Designing an antibody against obscurin-like protein 1

The target was an Ig-like domain of human obscurin-like protein 1: PPVHIVDPREHVFVHAITSECVMLACEVDREDAPVRWYKDGQEVEESDFVVLENEGPHRRLVLPATQPSDGGEFQCVAGDECAYFTVTIT

The starting antibody Fv, numbered sequentially along each chain, was: VH: QVQLVQSGAEVKKPGASVKVSCKASGYSSANDAFHWVRQAPGQGLEWMGRIYLAFRSIKYAPRLQDRVTMTRDTSTSTVYMELSSLRSEDTAVYYCARVDTPYRGRGEYWGQGTTVTVSS VL: DVVMTQSPLSLPVTLGQPASISCKSSQSLVSSDRYSDFNWFQQRPGQSPRRLIYEISNRVSGVPDRFSGSGSGTDFTLKISRVEAEDVGVYYCMQHRGVSFTFGQGTRLEIK

Backbone model:
Amino acid sequence: PPVHIVDPREHVFVHAITSECVMLACEVDREDAPVRWYKDGQEVEESDFVVLENEGPHRRLVLPATQPSDGGEFQCVAGDECAYFTVTIT
Amino acid sequence: QVQLVQSGAEVKKPGASVKVSCKASGYSSANDAFHWVRQAPGQGLEWMGRIYLAFRSIKYAPRLQDRVTMTRDTSTSTVYMELSSLRSEDTAVYYCARVDTPYRGRGEYWGQGTTVTVSS
Amino acid sequence: DVVMTQSPLSLPVTLGQPASISCKSSQSLVSSDRYSDFNWFQQRPGQSPRRLIYEISNRVSGVPDRFSGSGSGTDFTLKISRVEAEDVGVYYCMQHRGVSFTFGQGTRLEIK
Repeated sequence: PPVHIVDPREHVFVHAITSECVMLACEVDREDAPVRWYKDGQEVEESDFVVLENEGPHRRLVLPATQPSDGGEFQCVAGDECAYFTVTIT
Repeated sequence: QVQLVQSGAEVKKPGASVKVSCKASGYSSANDAFHWVRQAPGQGLEWMGRIYLAFRSIKYAPRLQDRVTMTRDTSTSTVYMELSSLRSEDTAVYYCARVDTPYRGRGEYWGQGTTVTVSS
Repeated sequence: DVVMTQSPLSLPVTLGQPASISCKSSQSLVSSDRYSDFNWFQQRPGQSPRRLIYEISNRVSGVPDRFSGSGSGTDFTLKISRVEAEDVGVYYCMQHRGVSFTFGQGTRLEIK
């Protein structure tokens, strides 16, 4: 069955200061639905500096301690739907 | 000033479980990643997994994932590693560490190690 | 899985002489995700490990300049230009790839 992104439903803009924690959150309508995260068109892999979490219907990408280079254009992709985030770190 | 203080040495029998604690104190961020690394006598270092205080993500080394559980208590800034179904080859010093690349400005801190002996 | 292979495994050295330790990775360490890194660690007798070198060739603050790292692709080298008594211990190469650590087997440095 198709999966839908419940939230966010509009393009999200995030502004943060270097070393702050940034969390991008996406809610899907099925707790078992996988998502894929992209930054600037490249699929994100988890590391000590980029954390991927699922909790119930929630899907999160966390930047635990940001640097300016962590900013960019992010997408959460669930099935045929996308959520878009623009992150600016200063 | 950041210190990682681990629980004391343990002696266990095969088949038992052990739970090692690692308490962070000083100027430590709840957002830091904590790694567990063990070292059998006369052997090298083996990565076991990674946990956060602030985040739910936990990663285990594939070789150990069926037997290791990592938990945390944010109120005491403590992370835990539990290893079950112990075997003699699990005899090792177990370290917790906050190990990162220096370009992020974070320090490197290791606990003092916890000796776990598994013997019949 | 990445395998890190060190040589030699035992390295007796005369005080004041150079030492060299090699590490080969089963996969190239060229990082496309910027979160992979190649490191050298030192473990003195009775102590916890400590990082000496990050990003192949950068010394951690406080590490003496007699330590240097080099390499590319799959082949990496740690050099000590002039071995001192305090350098006794075991040296590990380590790849930090994503969230995981992969260590070499270790090279035991001893004074002859």

All structures and binding outcomes here are model predictions, and experiments might show something different.

Benchmarked against the starting design, the first parent, a variant with heavy-chain p.Arg50Tyr and light-chain p.Val99Arg ranked far lower for predicted binding. Heavy-chain Arg50 had formed salt bridges with target Glu46 and Asp48, while light-chain Val99 lay against target Glu46 and Ser47. The variant could not be placed reliably, but tyrosine lacks the charge those bridges need.

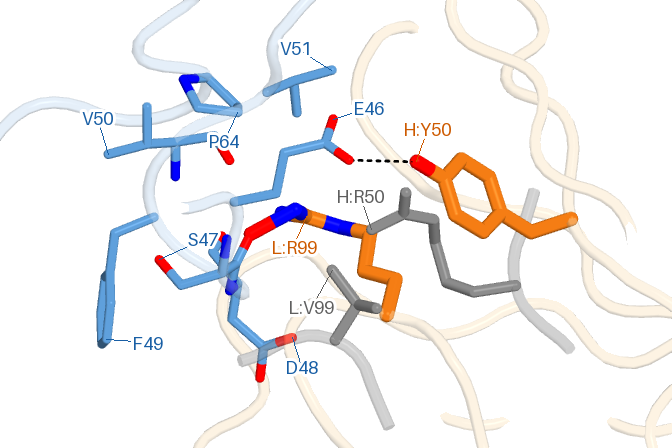
Heavy-chain p.Arg50Tyr and light-chain p.Val99Arg near target Glu46 and Asp48, with old side chains gray, new ones orange and target residues blue. In every panel, a dashed line is a polar contact in that particular model; the text follows the consensus of the predictions, so the two can differ.

With heavy-chain p.Arg56Ile and p.Arg104Asn in place, predicted binding fell sharply. The first arginine had touched target Glu53 and Glu55, and the second had paired with target Asp70. No dependable structure emerged, though removing both charges plausibly suited this acidic surface poorly.

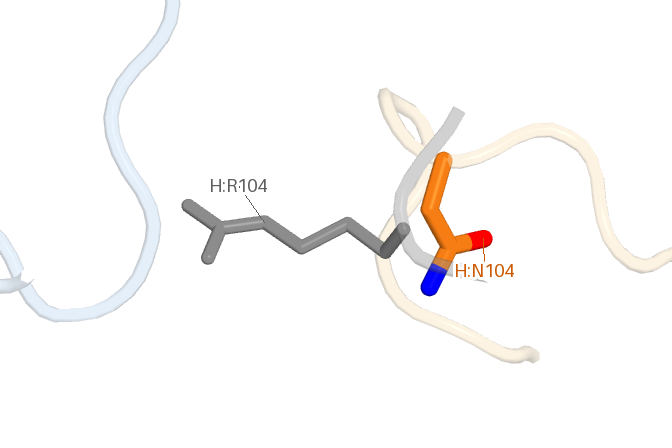
Heavy-chain p.Arg104Asn, with the parent overlaid on the new pose.

The effect of heavy-chain p.Tyr52Phe and p.Ser57Leu was a reduction in predicted target engagement. The original residues had hydrogen-bonded to the target's Asp48 backbone and Glu46, respectively. Both replacements lacked a hydroxyl, but their contacts were uncertain and their effects inseparable here.

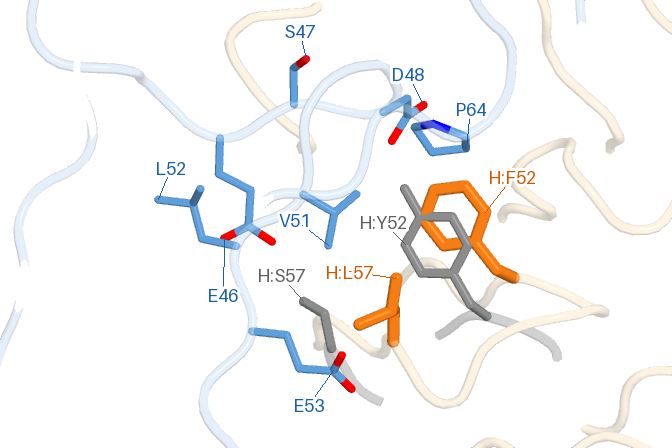
Heavy-chain p.Tyr52Phe and p.Ser57Leu near target Glu46, Asp48 and Val51.

Against the parent, the light-chain p.Arg34Asn and p.Gly98Tyr variant ranked far lower for predicted binding. The arginine had sat near the like-charged target Lys39, and the glycine had grazed target Glu46 through Asp48. A tyrosine ring may have crowded that loop, although no trustworthy pose showed this.

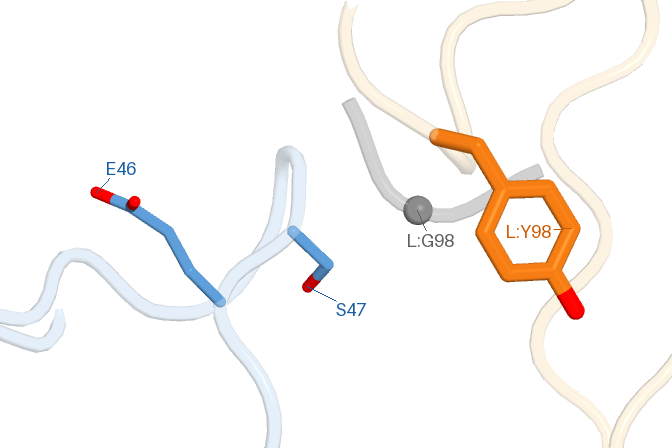
Light-chain p.Gly98Tyr near target Glu46 and Ser47.

With heavy-chain p.Ser57Val alone, predicted binding dropped steeply. The serine had hydrogen-bonded to target Glu46, and valine's placement was unresolved. Together with the earlier leucine result, this suggested a need for a small, polar side chain.

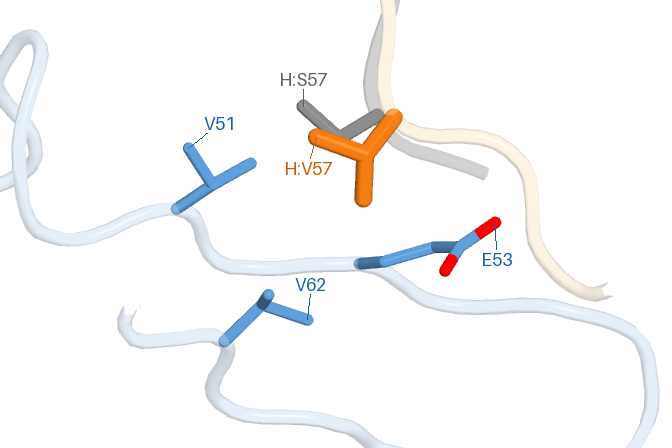
Heavy-chain p.Ser57Val near target Val51, Glu53 and Val62, with the parent overlaid.

Heavy-chain p.Arg106Lys and p.Glu108Gln greatly improved predicted engagement, and this variant became the parent. Neither position held a steady target contact before or after. Elsewhere, heavy-chain Tyr52, Val99 and Thr101 gained packing against target Asp48, Phe49 and Pro64, respectively. The pair may have acted indirectly by reshaping their loop, CDR-H3.

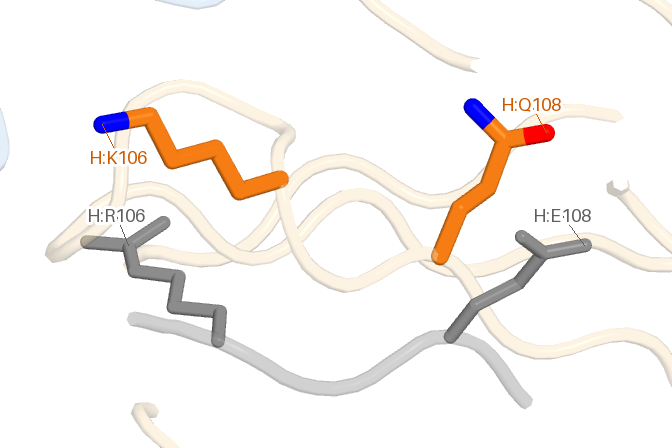
Heavy-chain p.Arg106Lys and p.Glu108Gln, with the parent overlaid.

Compared with this new parent, the heavy-chain p.Pro102Trp and p.Arg104Phe variant ranked far lower for predicted binding. The proline had rested on target Ala65, and the arginine had reached target Phe49, Gln67 and Asp70. The complex was too uncertain to interpret, but the aromatic rings may have been too bulky.

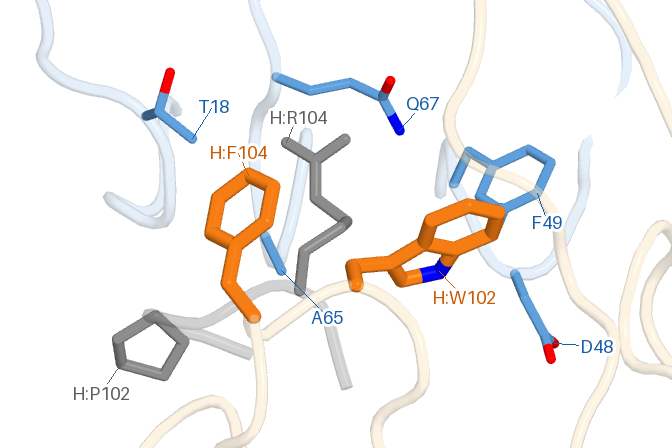
Heavy-chain p.Pro102Trp and p.Arg104Phe near target Phe49, Ala65 and Gln67, with the parent overlaid.

With heavy-chain p.Pro102Arg in place, predicted binding rose, and the substitution was kept. Arginine lay against target Ala65 just as proline had, so contacts did not explain the gain. A freer backbone or extra positive charge near an acidic target might have helped.

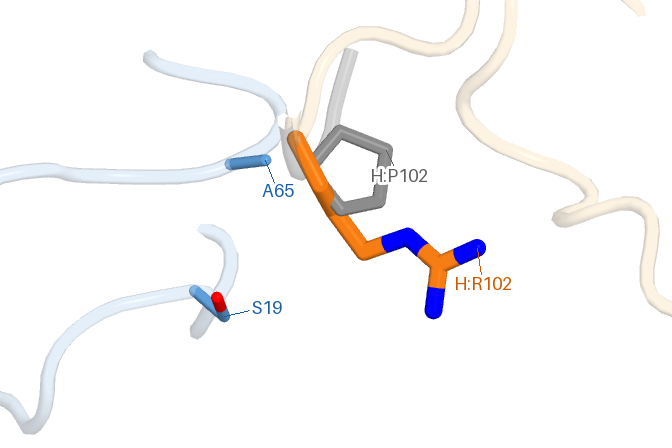
Heavy-chain p.Pro102Arg near target Ser19 and Ala65.

Heavy-chain p.Tyr103Thr with light-chain p.Arg34Gly left predicted engagement comparable, so the parent stayed. Neither residue at the heavy-chain position made steady contact. Light-chain Arg34, by now paired with target Glu45, gave up that salt bridge, while light-chain Arg97 formed one instead, perhaps compensating.

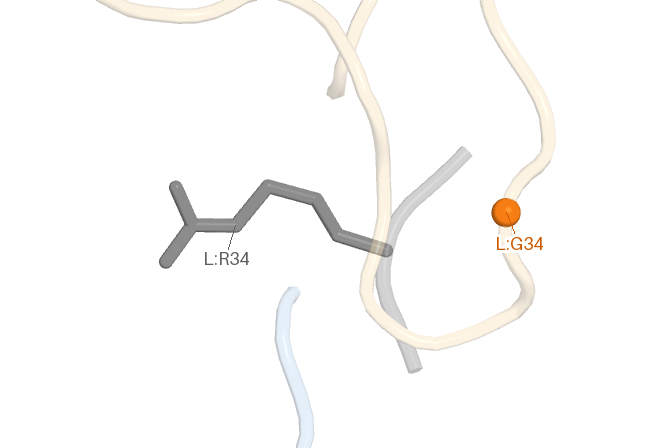
Light-chain p.Arg34Gly, with the parent overlaid.

Benchmarked against the parent, light-chain p.Ser32Arg ranked about equally for predicted binding and was not kept. Serine had only brushed target Gln42, and arginine found no lasting partner. Heavy-chain Arg104 traded its salt bridge with target Asp70 for a hydrogen bond to target Gln67.

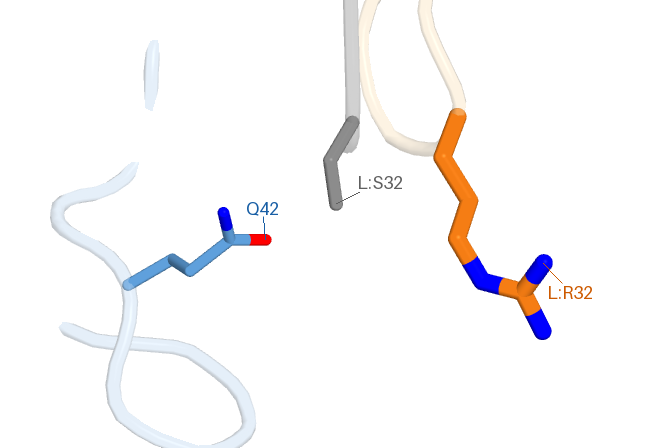
Light-chain p.Ser32Arg near target Gln42.

With heavy-chain p.Ala30Leu and p.Tyr52Phe in place, predicted binding rose slightly, and both were carried forward. Heavy-chain position 30 made no steady contact either way. Phenylalanine kept tyrosine's packing against target Asp48 and Val51 without its hydrogen bond. The ring apparently sufficed, which pointed to heavy-chain p.Ser57Leu as the likelier problem in the earlier pairing.

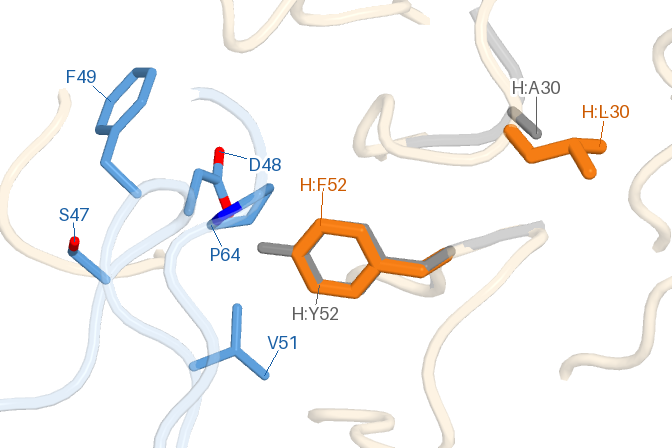
Heavy-chain p.Ala30Leu and p.Tyr52Phe, with target Asp48, Val51 and Pro64.

Light-chain p.Tyr35Met had little effect on predicted engagement and was set aside. Tyrosine had leaned on target Phe49, whereas methionine met target Glu45 and Ser47. Light-chain Arg34 picked up target Phe49 as heavy-chain Arg104 lost its contacts, suggesting a roughly even exchange.

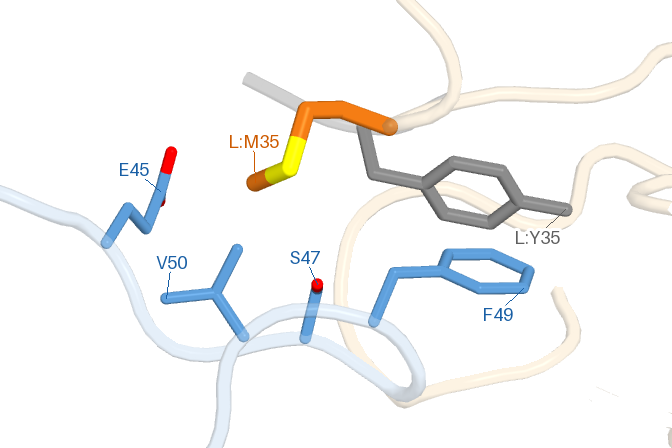
Light-chain p.Tyr35Met near target Glu45, Ser47 and Phe49.

Against the parent, the light-chain p.Ser31Gly and p.Asp37Gly variant ranked about level for predicted binding and was not adopted. Neither position steadily touched the target before or after. Heavy-chain Arg50 and Ser57 lost their bonds to target Glu46, suggesting that those links were dispensable here.

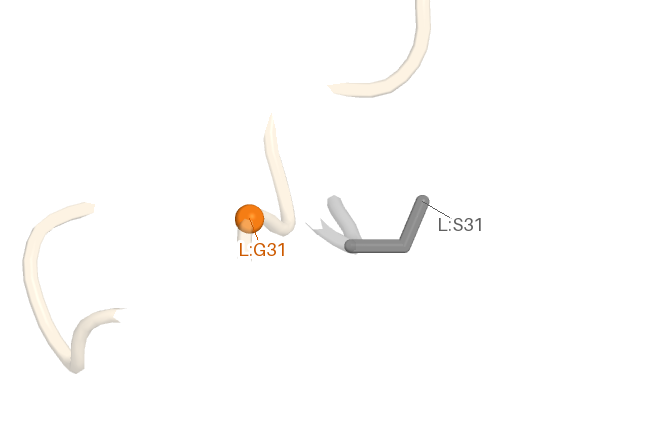
Light-chain p.Ser31Gly, with the parent overlaid.

With heavy-chain p.His35Lys and p.Val99Met in place, predicted binding fell. Lysine replaced histidine's hydrogen bond to target Asp48 with a salt bridge, and methionine pressed against that same aspartate, abandoning valine's contact with target Phe49. Fit may have mattered more than charge, since both replacements were longer and more flexible.

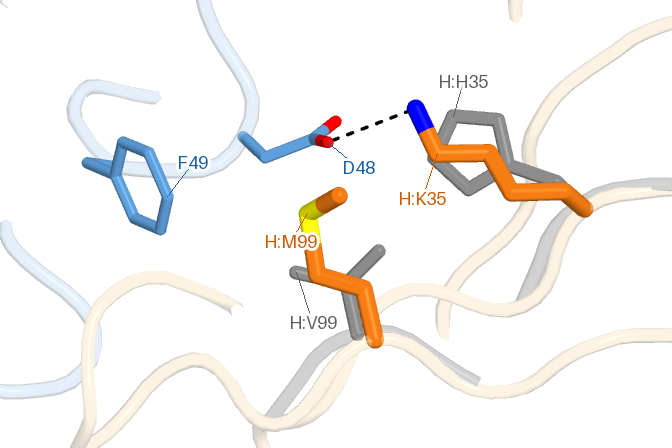
Heavy-chain p.His35Lys and p.Val99Met near target Asp48 and Phe49.

Heavy-chain p.Arg56Lys and p.Arg104Leu slightly reduced predicted engagement. Lysine kept the backbone hydrogen bond to target Glu53 but lost the salt bridge to target Glu55. Leucine still touched target Phe49 but no longer target Gln67 or Asp70. Either loss could have accounted for the small cost.

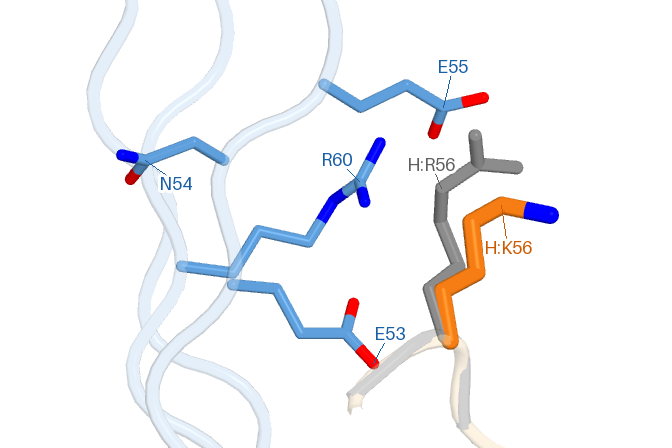
Heavy-chain p.Arg56Lys near target Glu53, Glu55 and Arg60.

Compared with the parent, the light-chain p.Ser31Asp and p.Arg34Gly variant ranked about equally for predicted binding and was dropped. Aspartate, like serine, had no steady target partner. Glycine again surrendered the salt bridge to target Glu45, and light-chain Arg97 again took it over.

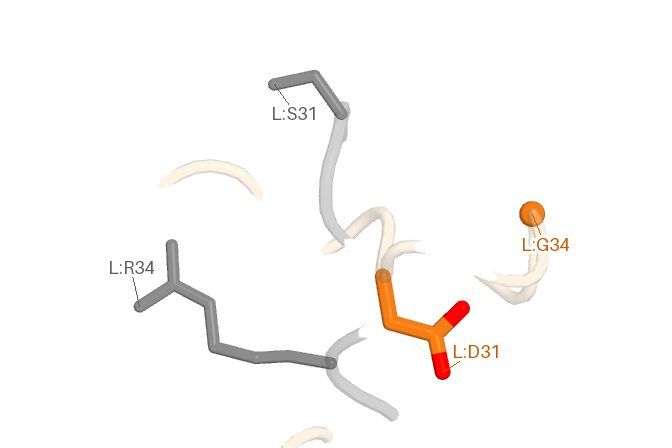
Light-chain p.Ser31Asp and p.Arg34Gly, with the parent overlaid.

With heavy-chain p.Arg104Gln and light-chain p.Asp33Gln in place, predicted binding stayed about level, leaving the parent unchanged. The heavy-chain glutamine retained target Phe49 but lost target Gln67 and Asp70. The light-chain glutamine kept aspartate's packing against target Gln42 and added hydrogen bonds to it and the target's Lys39 backbone, possibly offsetting that loss.

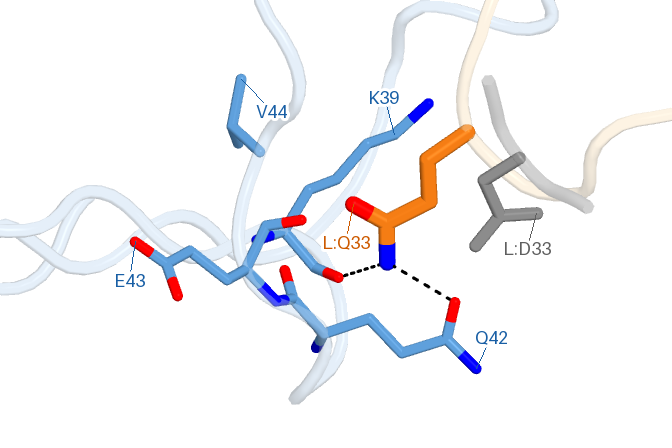
Light-chain p.Asp33Gln near target Lys39 and Gln42.

Light-chain p.Asp33Ser gave predicted engagement comparable to the parent's and was not retained. Serine rested against target Gln42 as aspartate had, so the negative charge seemed unnecessary.

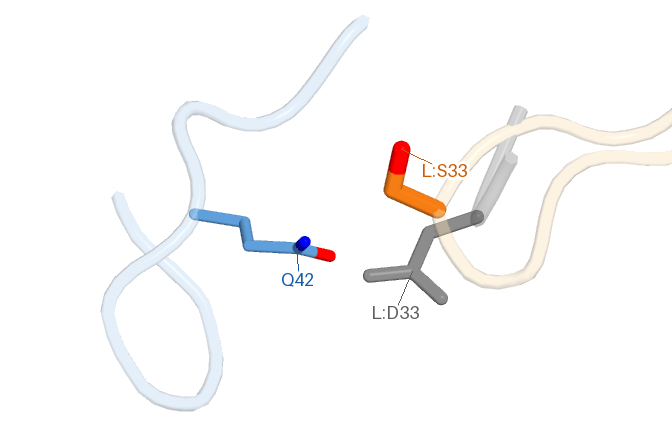
Light-chain p.Asp33Ser near target Gln42.

Benchmarked against the parent, the heavy-chain p.His35Thr and p.Val99Ser variant ranked far lower for predicted binding. Histidine's hydrogen bond to target Asp48 and valine's packing against target Phe49 both vanished, and heavy-chain Ala33 and Phe52 also lost touch with target Asp48. The smaller replacements probably left this region underfilled.

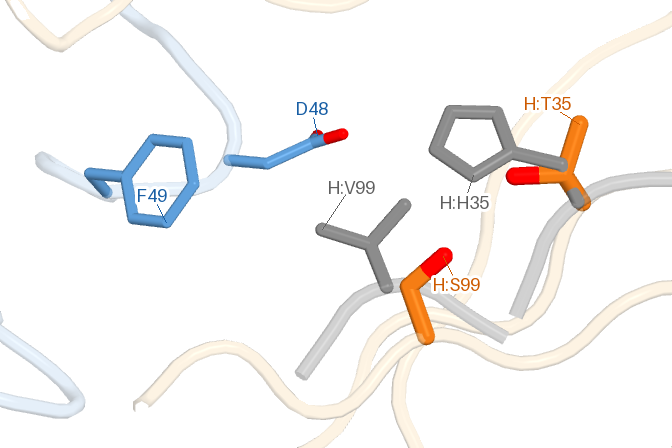
Heavy-chain p.His35Thr and p.Val99Ser near target Asp48 and Phe49.

The best design carried heavy-chain p.Ala30Leu, p.Tyr52Phe, p.Pro102Arg, p.Arg106Lys and p.Glu108Gln, with the light chain unchanged. It ranked far above the start for predicted binding and had a confidently modelled interface. Its sequence was: VH: QVQLVQSGAEVKKPGASVKVSCKASGYSSLNDAFHWVRQAPGQGLEWMGRIFLAFRSIKYAPRLQDRVTMTRDTSTSTVYMELSSLRSEDTAVYYCARVDTRYRGKGQYWGQGTTVTVSS VL: DVVMTQSPLSLPVTLGQPASISCKSSQSLVSSDRYSDFNWFQQRPGQSPRRLIYEISNRVSGVPDRFSGSGSGTDFTLKISRVEAEDVGVYYCMQHRGVSFTFGQGTRLEIK

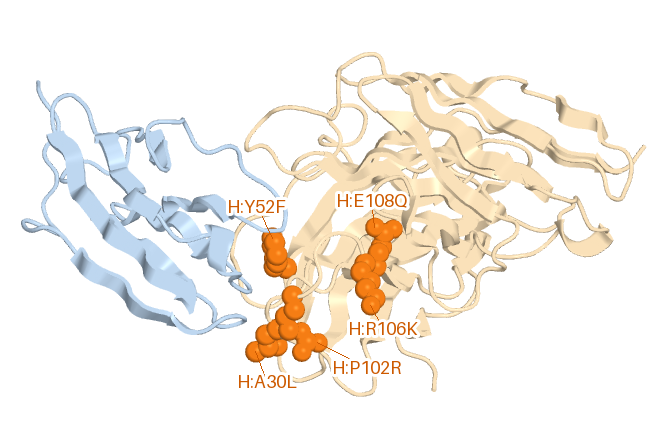
The final complex, with the target pale blue, the binder pale orange and substituted side chains as orange spheres.

Overall, the predictions favored a close fit around target Asp48 and Phe49. That meant a hydrogen-bonding histidine at heavy-chain position 35, a compact valine at heavy-chain position 99 and an aromatic ring at heavy-chain position 52. Positive heavy-chain side chains met the target's acids: Arg50 reached target Glu46 and Asp48, Arg56 target Glu55, and Arg104 target Asp70, although that last bridge could be traded for other contacts. The predictions also favored arginine at heavy-chain position 102, and heavy-chain Lys106 with Gln108 away from direct contact.

Light-chain positions 31 to 35 were mostly tolerant, but changes there brought no predicted gain. The clearest thing to avoid was a branched hydrophobic residue in place of heavy-chain Ser57, whose small size may have mattered more than its hydrogen bond. On evidence from paired substitutions only, the predictions also disfavored removing heavy-chain Arg50, resizing heavy-chain His35 and Val99, and putting bulky rings at light-chain position 98 or heavy-chain positions 102 and 104.